# Minibinder design review: a TsaA-like domain-containing protein

The target is a TsaA-like domain-containing protein from Selenomonadaceae.

Target sequence: MQLQEIGVVHNDYKNLTDIPRQGHMSEEISEIEIHPAFTDGLLKIEQNKYLIVLYWAHLAKRDILKTLPPMSKEIHGVFASRSPGRPNPLSLCIAELIAREGTILRVKGLDALDGSSIIDIKPYTRMDVIQLP

Starting minibinder: QITESETLIYLYEEVEKRLEDVGDDFEKILEALAKFVKENGMDPDEAFNVVWYVADNNGYSNAQYQKMSASVAKYL

Predicted starting complex, target first:
Amino acid sequence: MQLQEIGVVHNDYKNLTDIPRQGHMSEEISEIEIHPAFTDGLLKIEQNKYLIVLYWAHLAKRDILKTLPPMSKEIHGVFASRSPGRPNPLSLCIAELIAREGTILRVKGLDALDGSSIIDIKPYTRMDVIQLP
Amino acid sequence: QITESETLIYLYEEVEKRLEDVGDDFEKILEALAKFVKENGMDPDEAFNVVWYVADNNGYSNAQYQKMSASVAKYL
């Protein structure tokens, strides 16, 4: 199985102290450049205020299956946690879509490094919100 | 090779003490963390866990975590 990179992240995160904290509340803008082969997939994307962005965390540790989550006293498997170390470091971030200019999406709240590969994009919708007890 | 939660709990407590006076500057935290990892002779799995713990406690992004992890790996 081989994934196709559909785009690449561009941002100014050269100083790690300037990188916003995790989450969609970030004020910093990133650009997602979609490769020409996939541009038709952007049709009507502007109708969405928020996007689920799946990107590859290319510097993450991959040869680990068990970890102690920071808030736990017990070892968990990486799939039973949000461990950034995992066999396939496919990262999920919800970002606000600010604008589209051709093949460029301008988004807020993306926590990916400059040069990160975009694997997929989906609308973030009401169906993604599960009310937990 | 994660062996026991008790070892990691101890390392989490010790890294908290090491970082107590460092403040919130990312580069200073990274420098102190790298020194802590080296001084304690951590294996790669232990170092991964300590880095994640520190990043989580400081609310660092995935991007910041990745840079921290890559930087610390030089001393393993």

All structures and effects here are computed, with each outcome decided by a score for the predicted interface and none by experiment.

## Round 1: positions 24 and 44

Mutating the binder from D to K at position 24 and P to S at position 44 gives a predicted gain, and both mutations are kept. Position 24 lies in a loop and makes no lasting target contact with either residue. In helix 3, proline 44 only grazes target K61, whereas serine hydrogen-bonds to it, and binder D45 now also rests against target I64. The added hydroxyl is the likelier source of the gain, though the two mutations are not tested separately.

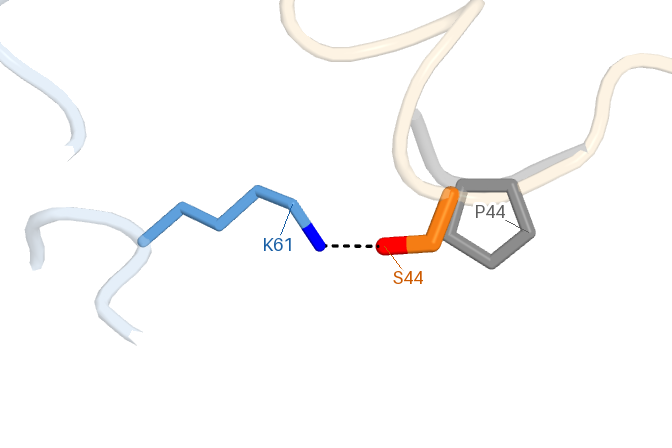
P to S at binder position 44 beside target K61, with the old side chain in gray, the new one in orange and target residues in blue. In every panel, a dashed line is a polar contact in that particular model; the text counts only contacts that most of the models share.

## Round 2: positions 8 and 66

With L to A at position 8 and Q to K at position 66, the design scores far below the best so far, and both are dropped. The model cannot place this variant reliably. Before mutation, binder L8 in helix 1 lies against target L68. Binder Q66 in helix 4 fits among target A57, L59 and L113 and hydrogen-bonds to the backbone of H58 and L59. Alanine removes hydrophobic surface, while lysine replaces a neutral amide with a charge that cannot accept hydrogen bonds. Either could be responsible.

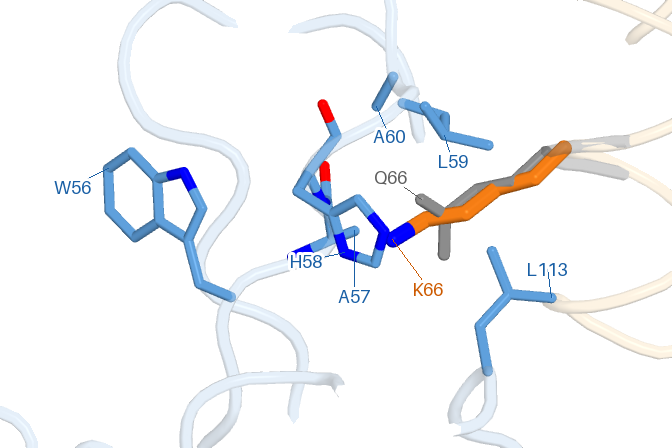
Q to K at binder position 66, overlaid on the earlier design's pose, with target W56, A57, H58, L59, A60 and L113.

## Round 3: positions 49 and 63

N to V at position 49 and A to Y at position 63 bring a large predicted loss and are discarded. The binding arrangement becomes uncertain, so only the old contacts offer clues. Binder N49 in helix 3 hydrogen-bonds to target T67 and the L68 backbone, which a valine side chain cannot do. Binder A63 in helix 4 touches target L113 and sits close enough to D111 for their backbones to hydrogen-bond. Tyrosine may be too large for that space.

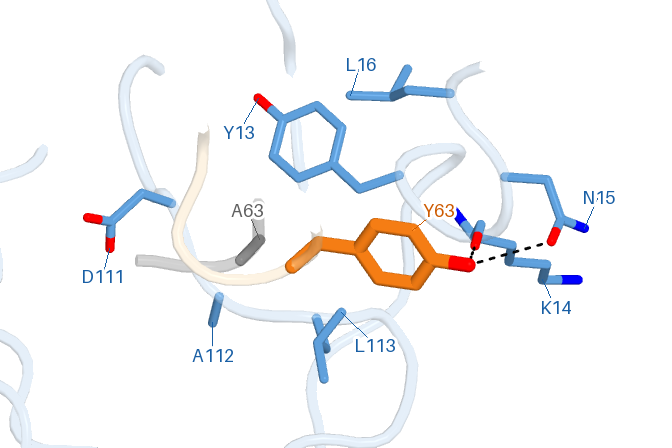
A to Y at binder position 63, with target Y13, L16, D111 and L113 among the residues drawn.

## Round 4: positions 32 and 56

Predicted affinity holds roughly level after A to V at position 32 and D to Y at position 56, and neither is adopted. Position 32 in helix 2 has no stable target contact in either form. In helix 3, tyrosine 56 keeps the aspartate's contact with target P70 and extends to M71. An aromatic ring suits these nonpolar residues, but the wider contact yields no clear benefit in this pairing.

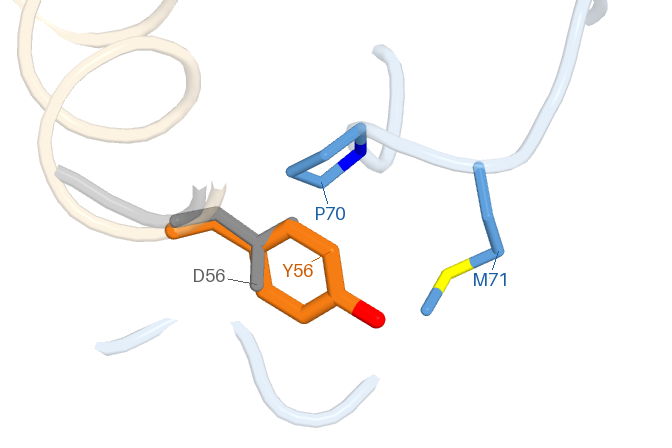
D to Y at binder position 56, with target P70 and M71.

## Round 5: positions 25 and 52

The variant carrying D to S at position 25 and W to S at position 52 is inferior by the score and is set aside. Binder W52 in helix 3 spreads across target T67, P69, P70, R82, S83 and P84, and serine retains only a faint touch on P84. Loop residue 25 exchanges a marginal contact with target T17 for a hydrogen bond to D18. That bond and new contacts from binder Y65 and K67 apparently cannot replace the broad tryptophan ring.

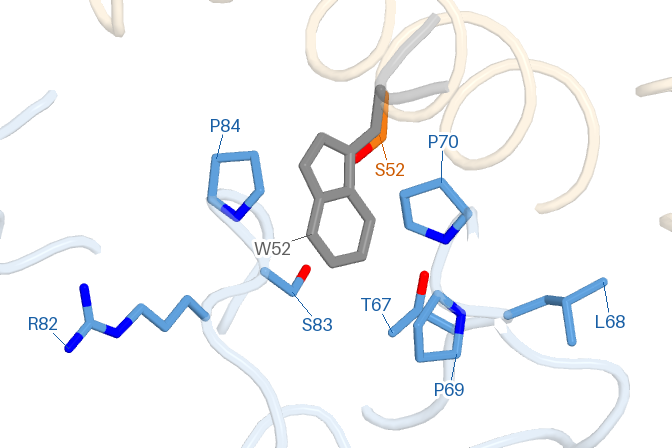
W to S at binder position 52, with target T67 to P70 and R82 to P84.

## Round 6: positions 48 and 61

F to H at position 48 together with S to G at position 61 is computed to be favorable, and both carry forward. In helix 3, histidine 48 keeps the phenylalanine's contacts with target K61, I64 and P84, gives up G85 and adds a hydrogen bond to S83. A polar ring seems well matched to this partly polar site.

Binder loop residue 61 meets the target only lightly in either form, but glycine may let its neighbors settle differently. Binder N62 trades its hydrogen bond with target Y55 for packing and gains a backbone hydrogen bond with D111, while binder Q64 contacts target I19. Either mutation may contribute.

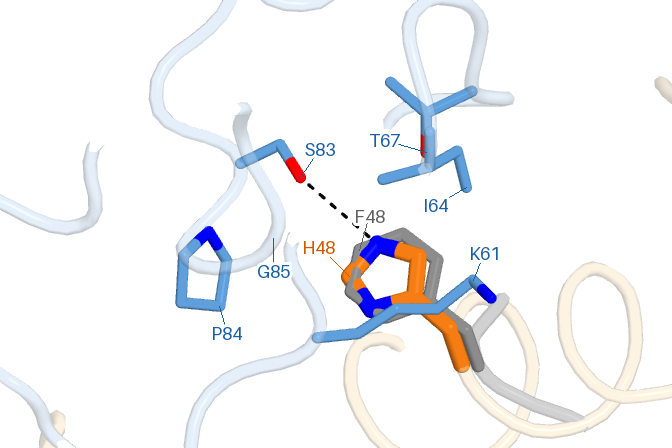
F to H at binder position 48, with target K61, I64, T67, S83, P84 and G85.

## Round 7: positions 45 and 62

Predicted affinity falls with D to E at position 45 and N to G at position 62, so the pair is not retained. In helix 3, glutamate 45 still touches target I64 but lacks the aspartate's salt bridge to K61. At the start of helix 4, glycine 62 keeps the backbone hydrogen bond with target D111 but loses the asparagine's contact with Y55 and hydrogen bond to S91. Binder Q64 also stops packing against target I19. Both mutations remove polar interactions, so either could explain the loss.

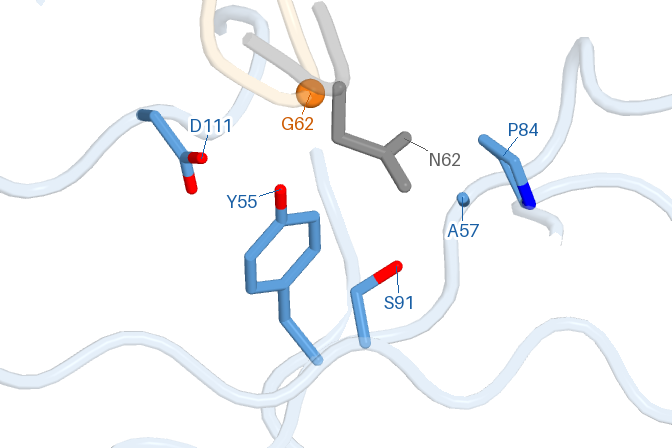
N to G at binder position 62, with target Y55, A57, P84, S91 and D111.

## Round 8: positions 8 and 64

L to M at position 8 and Q to Y at position 64 leave the score about where it was, and the best design so far stands. Methionine 8 meets target L68 as leucine does. In helix 4, tyrosine 64 preserves the glutamine's packing and backbone hydrogen bond with target I19 and also reaches L16. Binder A63 gains contact with target Y13, while binder N49 loses its bond to the target L68 backbone. These shifts may offset one another.

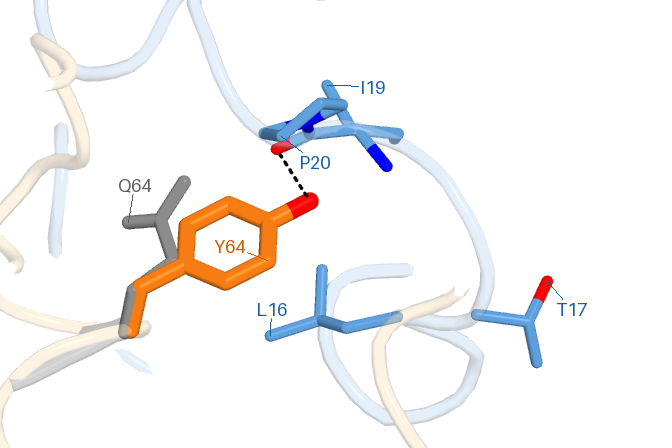
Q to Y at binder position 64, with target L16, T17, I19 and P20.

## Round 9: positions 7 and 64

T to L at position 7 and Q to K at position 64 are computed to be neutral, and neither is taken up. Position 7 in helix 1 makes no persistent target contact. Lysine 64 stays against target I19 but drops the hydrogen bond to its backbone, suggesting that this bond is dispensable. Elsewhere, binder E4 gains a salt bridge to target K66 and contact with I75, while binder N62 loses contact with target Y55.

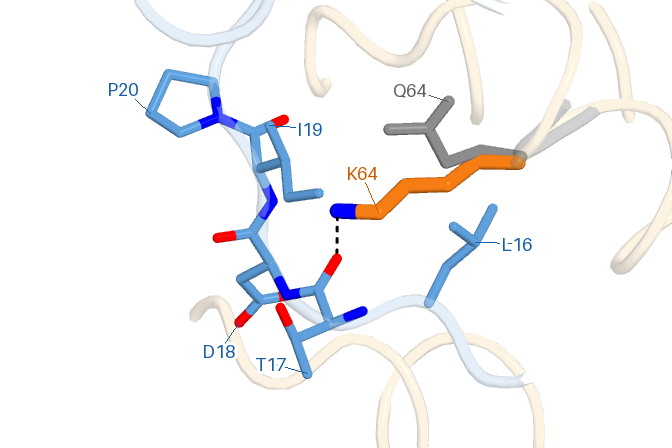
Q to K at binder position 64, with target L16 to P20.

## Round 10: positions 45 and 49

Combining D to E at position 45 with N to S at position 49 scores above the best design so far and replaces it. Glutamate 45 gives up the salt bridge to target K61 and lies along I64 and K66. The smaller serine 49 keeps the hydrogen bond to target T67, but loses the packing there and the bond to the L68 backbone.

Helix 1 contacts change too: binder E4 forms a salt bridge with target K66, and binder E4 and L8 both reach target I75. Binder I9 leaves target K73, and binder N62 loses its backbone bond with target D111. The contacts alone do not clearly explain the gain. Since glutamate 45 is acceptable here, glycine 62 becomes the stronger suspect in round 7.

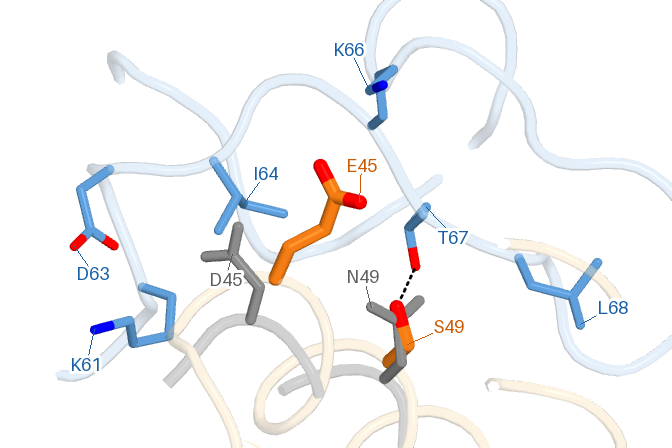
D to E at binder position 45 and N to S at position 49, with target K61, D63, I64, K66, T67 and L68.

## Round 11: positions 65 and 76

A predicted loss follows Y to F at position 65 and L to P at position 76, and both are left behind. Binder Y65 in helix 4 touches target A60 and P84 and hydrogen-bonds to the K61 backbone. Phenylalanine, lacking the hydroxyl, keeps only P84. At the binder's C terminus, proline gives up a slight contact with target K61. The missing hydroxyl looks more consequential, although the proline could also matter.

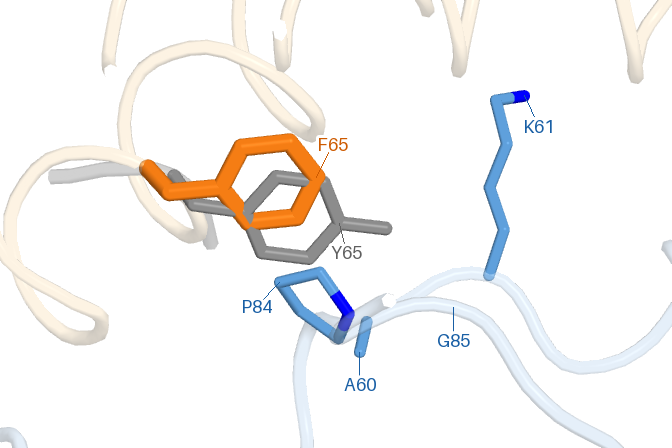
Y to F at binder position 65, with target A60, K61, P84 and G85.

## Round 12: positions 63 and 66

After A to F at position 63 and Q to L at position 66, predicted affinity falls sharply, and neither survives. No dependable binding arrangement emerges. Phenylalanine adds bulk where binder A63 fits against target I19, L113 and the D111 backbone. Leucine cannot reproduce the hydrogen bonds from binder Q66 to the backbone of target H58 and L59. Rounds 2 and 3 point the same way, though neither position is ever changed alone.

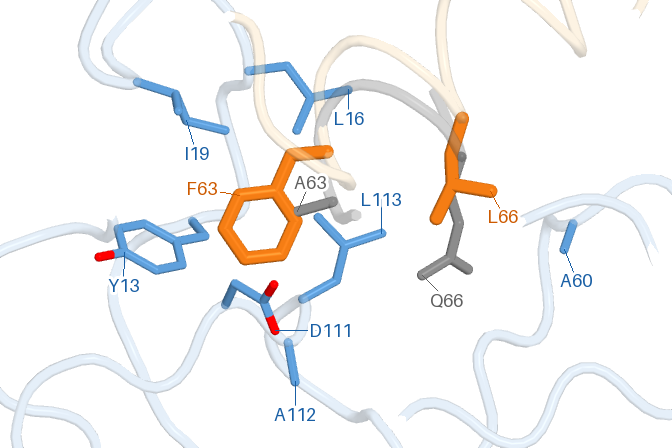
A to F at binder position 63 and Q to L at position 66, with target Y13, L16, I19, A60 and D111 to L113.

## Round 13: positions 53 and 56

The design with Y to N at position 53 and D to Y at position 56 is superior by the score and becomes the best so far. In helix 3, asparagine 53 keeps contact with target P70 and adds a hydrogen bond to the L68 backbone. Tyrosine 56 again covers target P70 and M71. Binder S49 also bonds to the target L68 backbone, while binder Y12 loses both its bond and its packing there. Binder Y60 and N62 pick up contacts with target P20 and D111, respectively.

Tyrosine 56 brings no clear gain in round 4, so asparagine 53 or the combination may be what helps. The surrounding design has also changed since then, which leaves the credit uncertain.

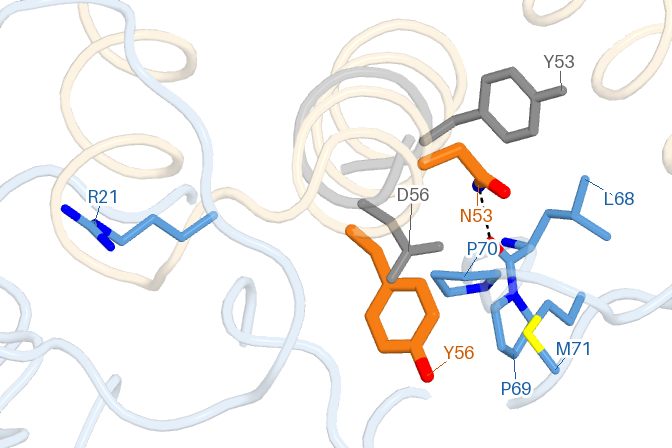
Y to N at binder position 53 and D to Y at position 56, with target R21 and L68 to M71.

## Round 14: positions 64 and 67

Q to K at position 64 and K to V at position 67 make little difference to predicted affinity and are not kept. Lysine 64 only brushes target L16 and I19, where glutamine rests on L16. Position 67, also in helix 4, switches from target L113 to L16. Binder N62 and A63 gain backbone bonds with target D111, while binder H48, Y60 and N62 each lose some packing. The exchange appears roughly even.

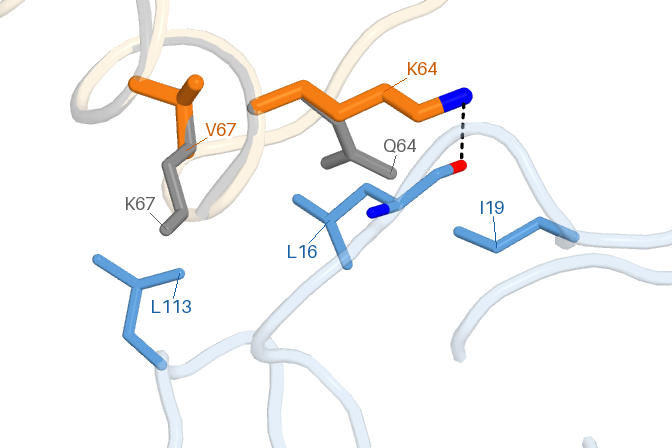
Q to K at binder position 64 and K to V at position 67, with target L16, I19 and L113.

## Round 15: positions 64 and 65

Pairing Q to K at position 64 with Y to F at position 65 is computed to be unfavorable, and the best design so far is unchanged. Lysine 64 maintains contact with target L16. Phenylalanine 65 again loses target A60 and the K61 backbone bond, and binder H48, Y60 and N62 shed the same packing as in round 14. Because lysine 64 appears in two neutral variants, position 65 is the probable cause.

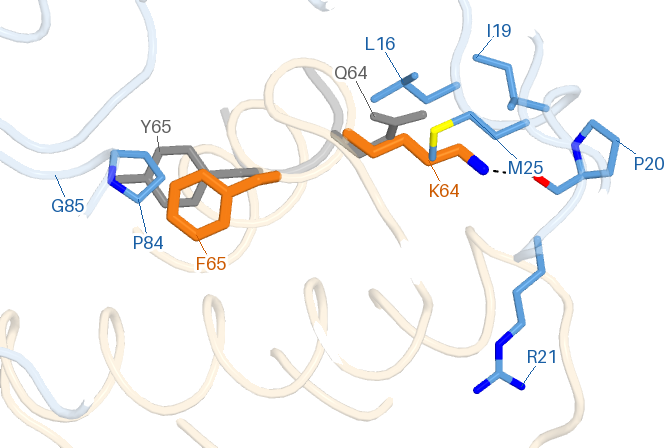
Q to K at binder position 64 and Y to F at position 65, with target L16, I19, P20, P84 and G85 among the residues drawn.

## Round 16: positions 5 and 23

S to A at position 5 with G to T at position 23 scores below the best design so far and is dropped. Binder S5 in helix 1 hydrogen-bonds to the target I75 backbone, whereas alanine only skims L68 and K73 to I75. Binder E4 loses its salt bridge to target K66 and binder L8 leaves target I75, although binder E45 and N62 gain backbone bonds. Helix 1 seems less well anchored. Position 23 has no lasting target contact, but replacing a loop glycine could strain the binder itself.

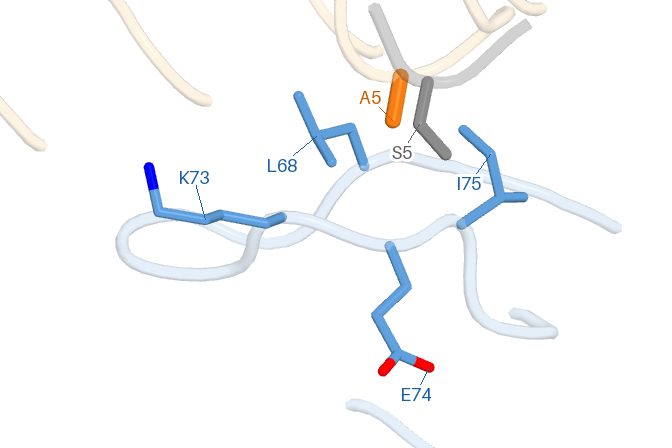
S to A at binder position 5, with target L68, K73, E74 and I75.

## Round 17: positions 23 and 65

G to T at position 23 and Y to F at position 65 produce a large predicted loss, and neither is carried on. Threonine 23 still makes no stable target contact, and phenylalanine 65 again keeps only target P84. Binder H48 loses target P84, while binder N62 and S69 lose hydrogen bonds to target S91 and the L59 backbone. New contacts from binder Y12 and E45 evidently do not compensate. The drop exceeds those in rounds 11 and 15, hinting that threonine 23 carries its own cost.

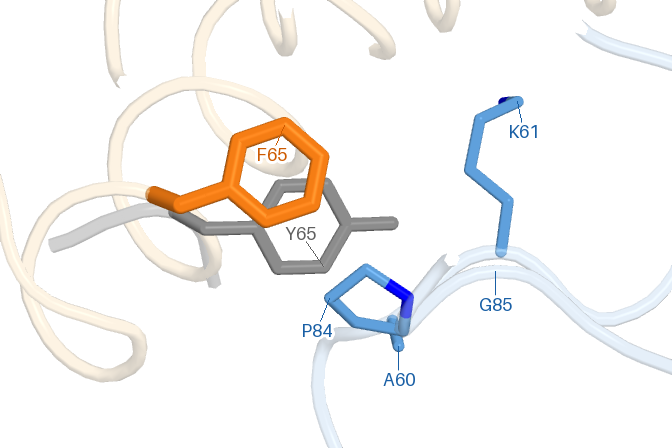
Y to F at binder position 65, with target A60, K61, P84 and G85.

## Round 18: positions 65 and 66

Y to F at position 65 plus Q to W at position 66 is far inferior by the score and is discarded. Tryptophan 66 keeps target A57, L59 and L113 and adds A60 and P84, but forfeits both of glutamine's bonds to the target backbone. Phenylalanine 65 loses its bond to the target K61 backbone, and binder N62 its bond to target S91. Extra nonpolar contact seems a poor substitute for hydrogen bonds along this target loop.

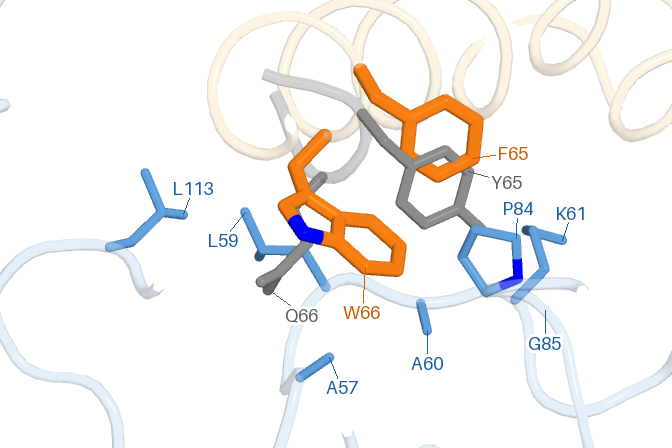
Q to W at binder position 66 and Y to F at position 65, with target A57, L59, A60, K61, P84, G85 and L113.

## Round 19: positions 27 and 64

The score is essentially unmoved by E to D at position 27 and Q to K at position 64, so neither is retained. Position 27 in helix 2 has no consistent target partner in either form. Lysine 64 loses the glutamine's contact with target L16, and binder N62 swaps packing against target D111 for a backbone bond with it. Position 64 again appears tolerant.

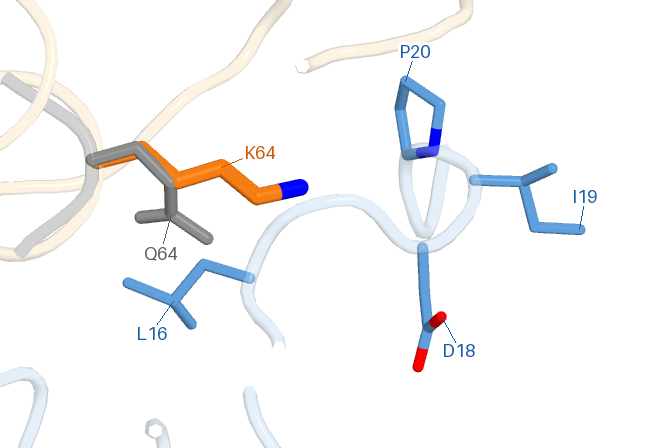
Q to K at binder position 64, with target L16, D18, I19 and P20.

## The resulting design

The overall best is the round 13 design, which scores far above the start and has a confidently predicted interface. It carries K24 and S44 from round 1, H48 and G61 from round 6, E45 and S49 from round 10, and N53 and Y56 from round 13.

Final sequence: QITESETLIYLYEEVEKRLEDVGKDFEKILEALAKFVKENGMDSEEAHSVVWNVAYNNGYGNAQYQKMSASVAKYL

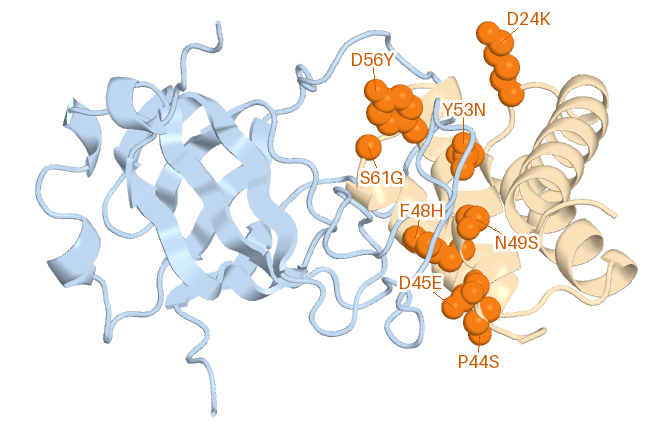
The whole final complex, with the target in pale blue, the binder in pale orange and side chains that differ from the start as orange spheres.

## What this target wants from a binder

The predictions favor an interface carried by binder helices 3 and 4, though paired mutations make each single-residue preference an inference.

In helix 3, they favor a broad ring, binder W52, across the target's T67 to P70 and S81 to P84 loops. Polar partners surround it: binder S44 for target K61 and D63, binder H48 for target S83, and binder S49 and N53 for the target L68 backbone. Binder E45 lies along target I64 and K66, and binder Y56 covers target P70 and M71.

In helix 4, they favor close fit and hydrogen bonding. Binder N62 bonds to target S91, and the small binder A63 sits against the target D111 backbone. The hydroxyl of binder Y65 and the amide of binder Q66 serve the target backbone from H58 to K61. Helix 1 adds support through binder E4, S5 and L8, near target K66, L68 and I75. Binder position 64 has the most demonstrated latitude, accepting lysine or tyrosine with little predicted change.

The predictions argue against shrinking binder W52 or N62, placing an aromatic ring at 63, removing the hydroxyl at 65 or replacing Q66. They also suggest caution with alanine at 5 or 8, valine at 49 and threonine at 23.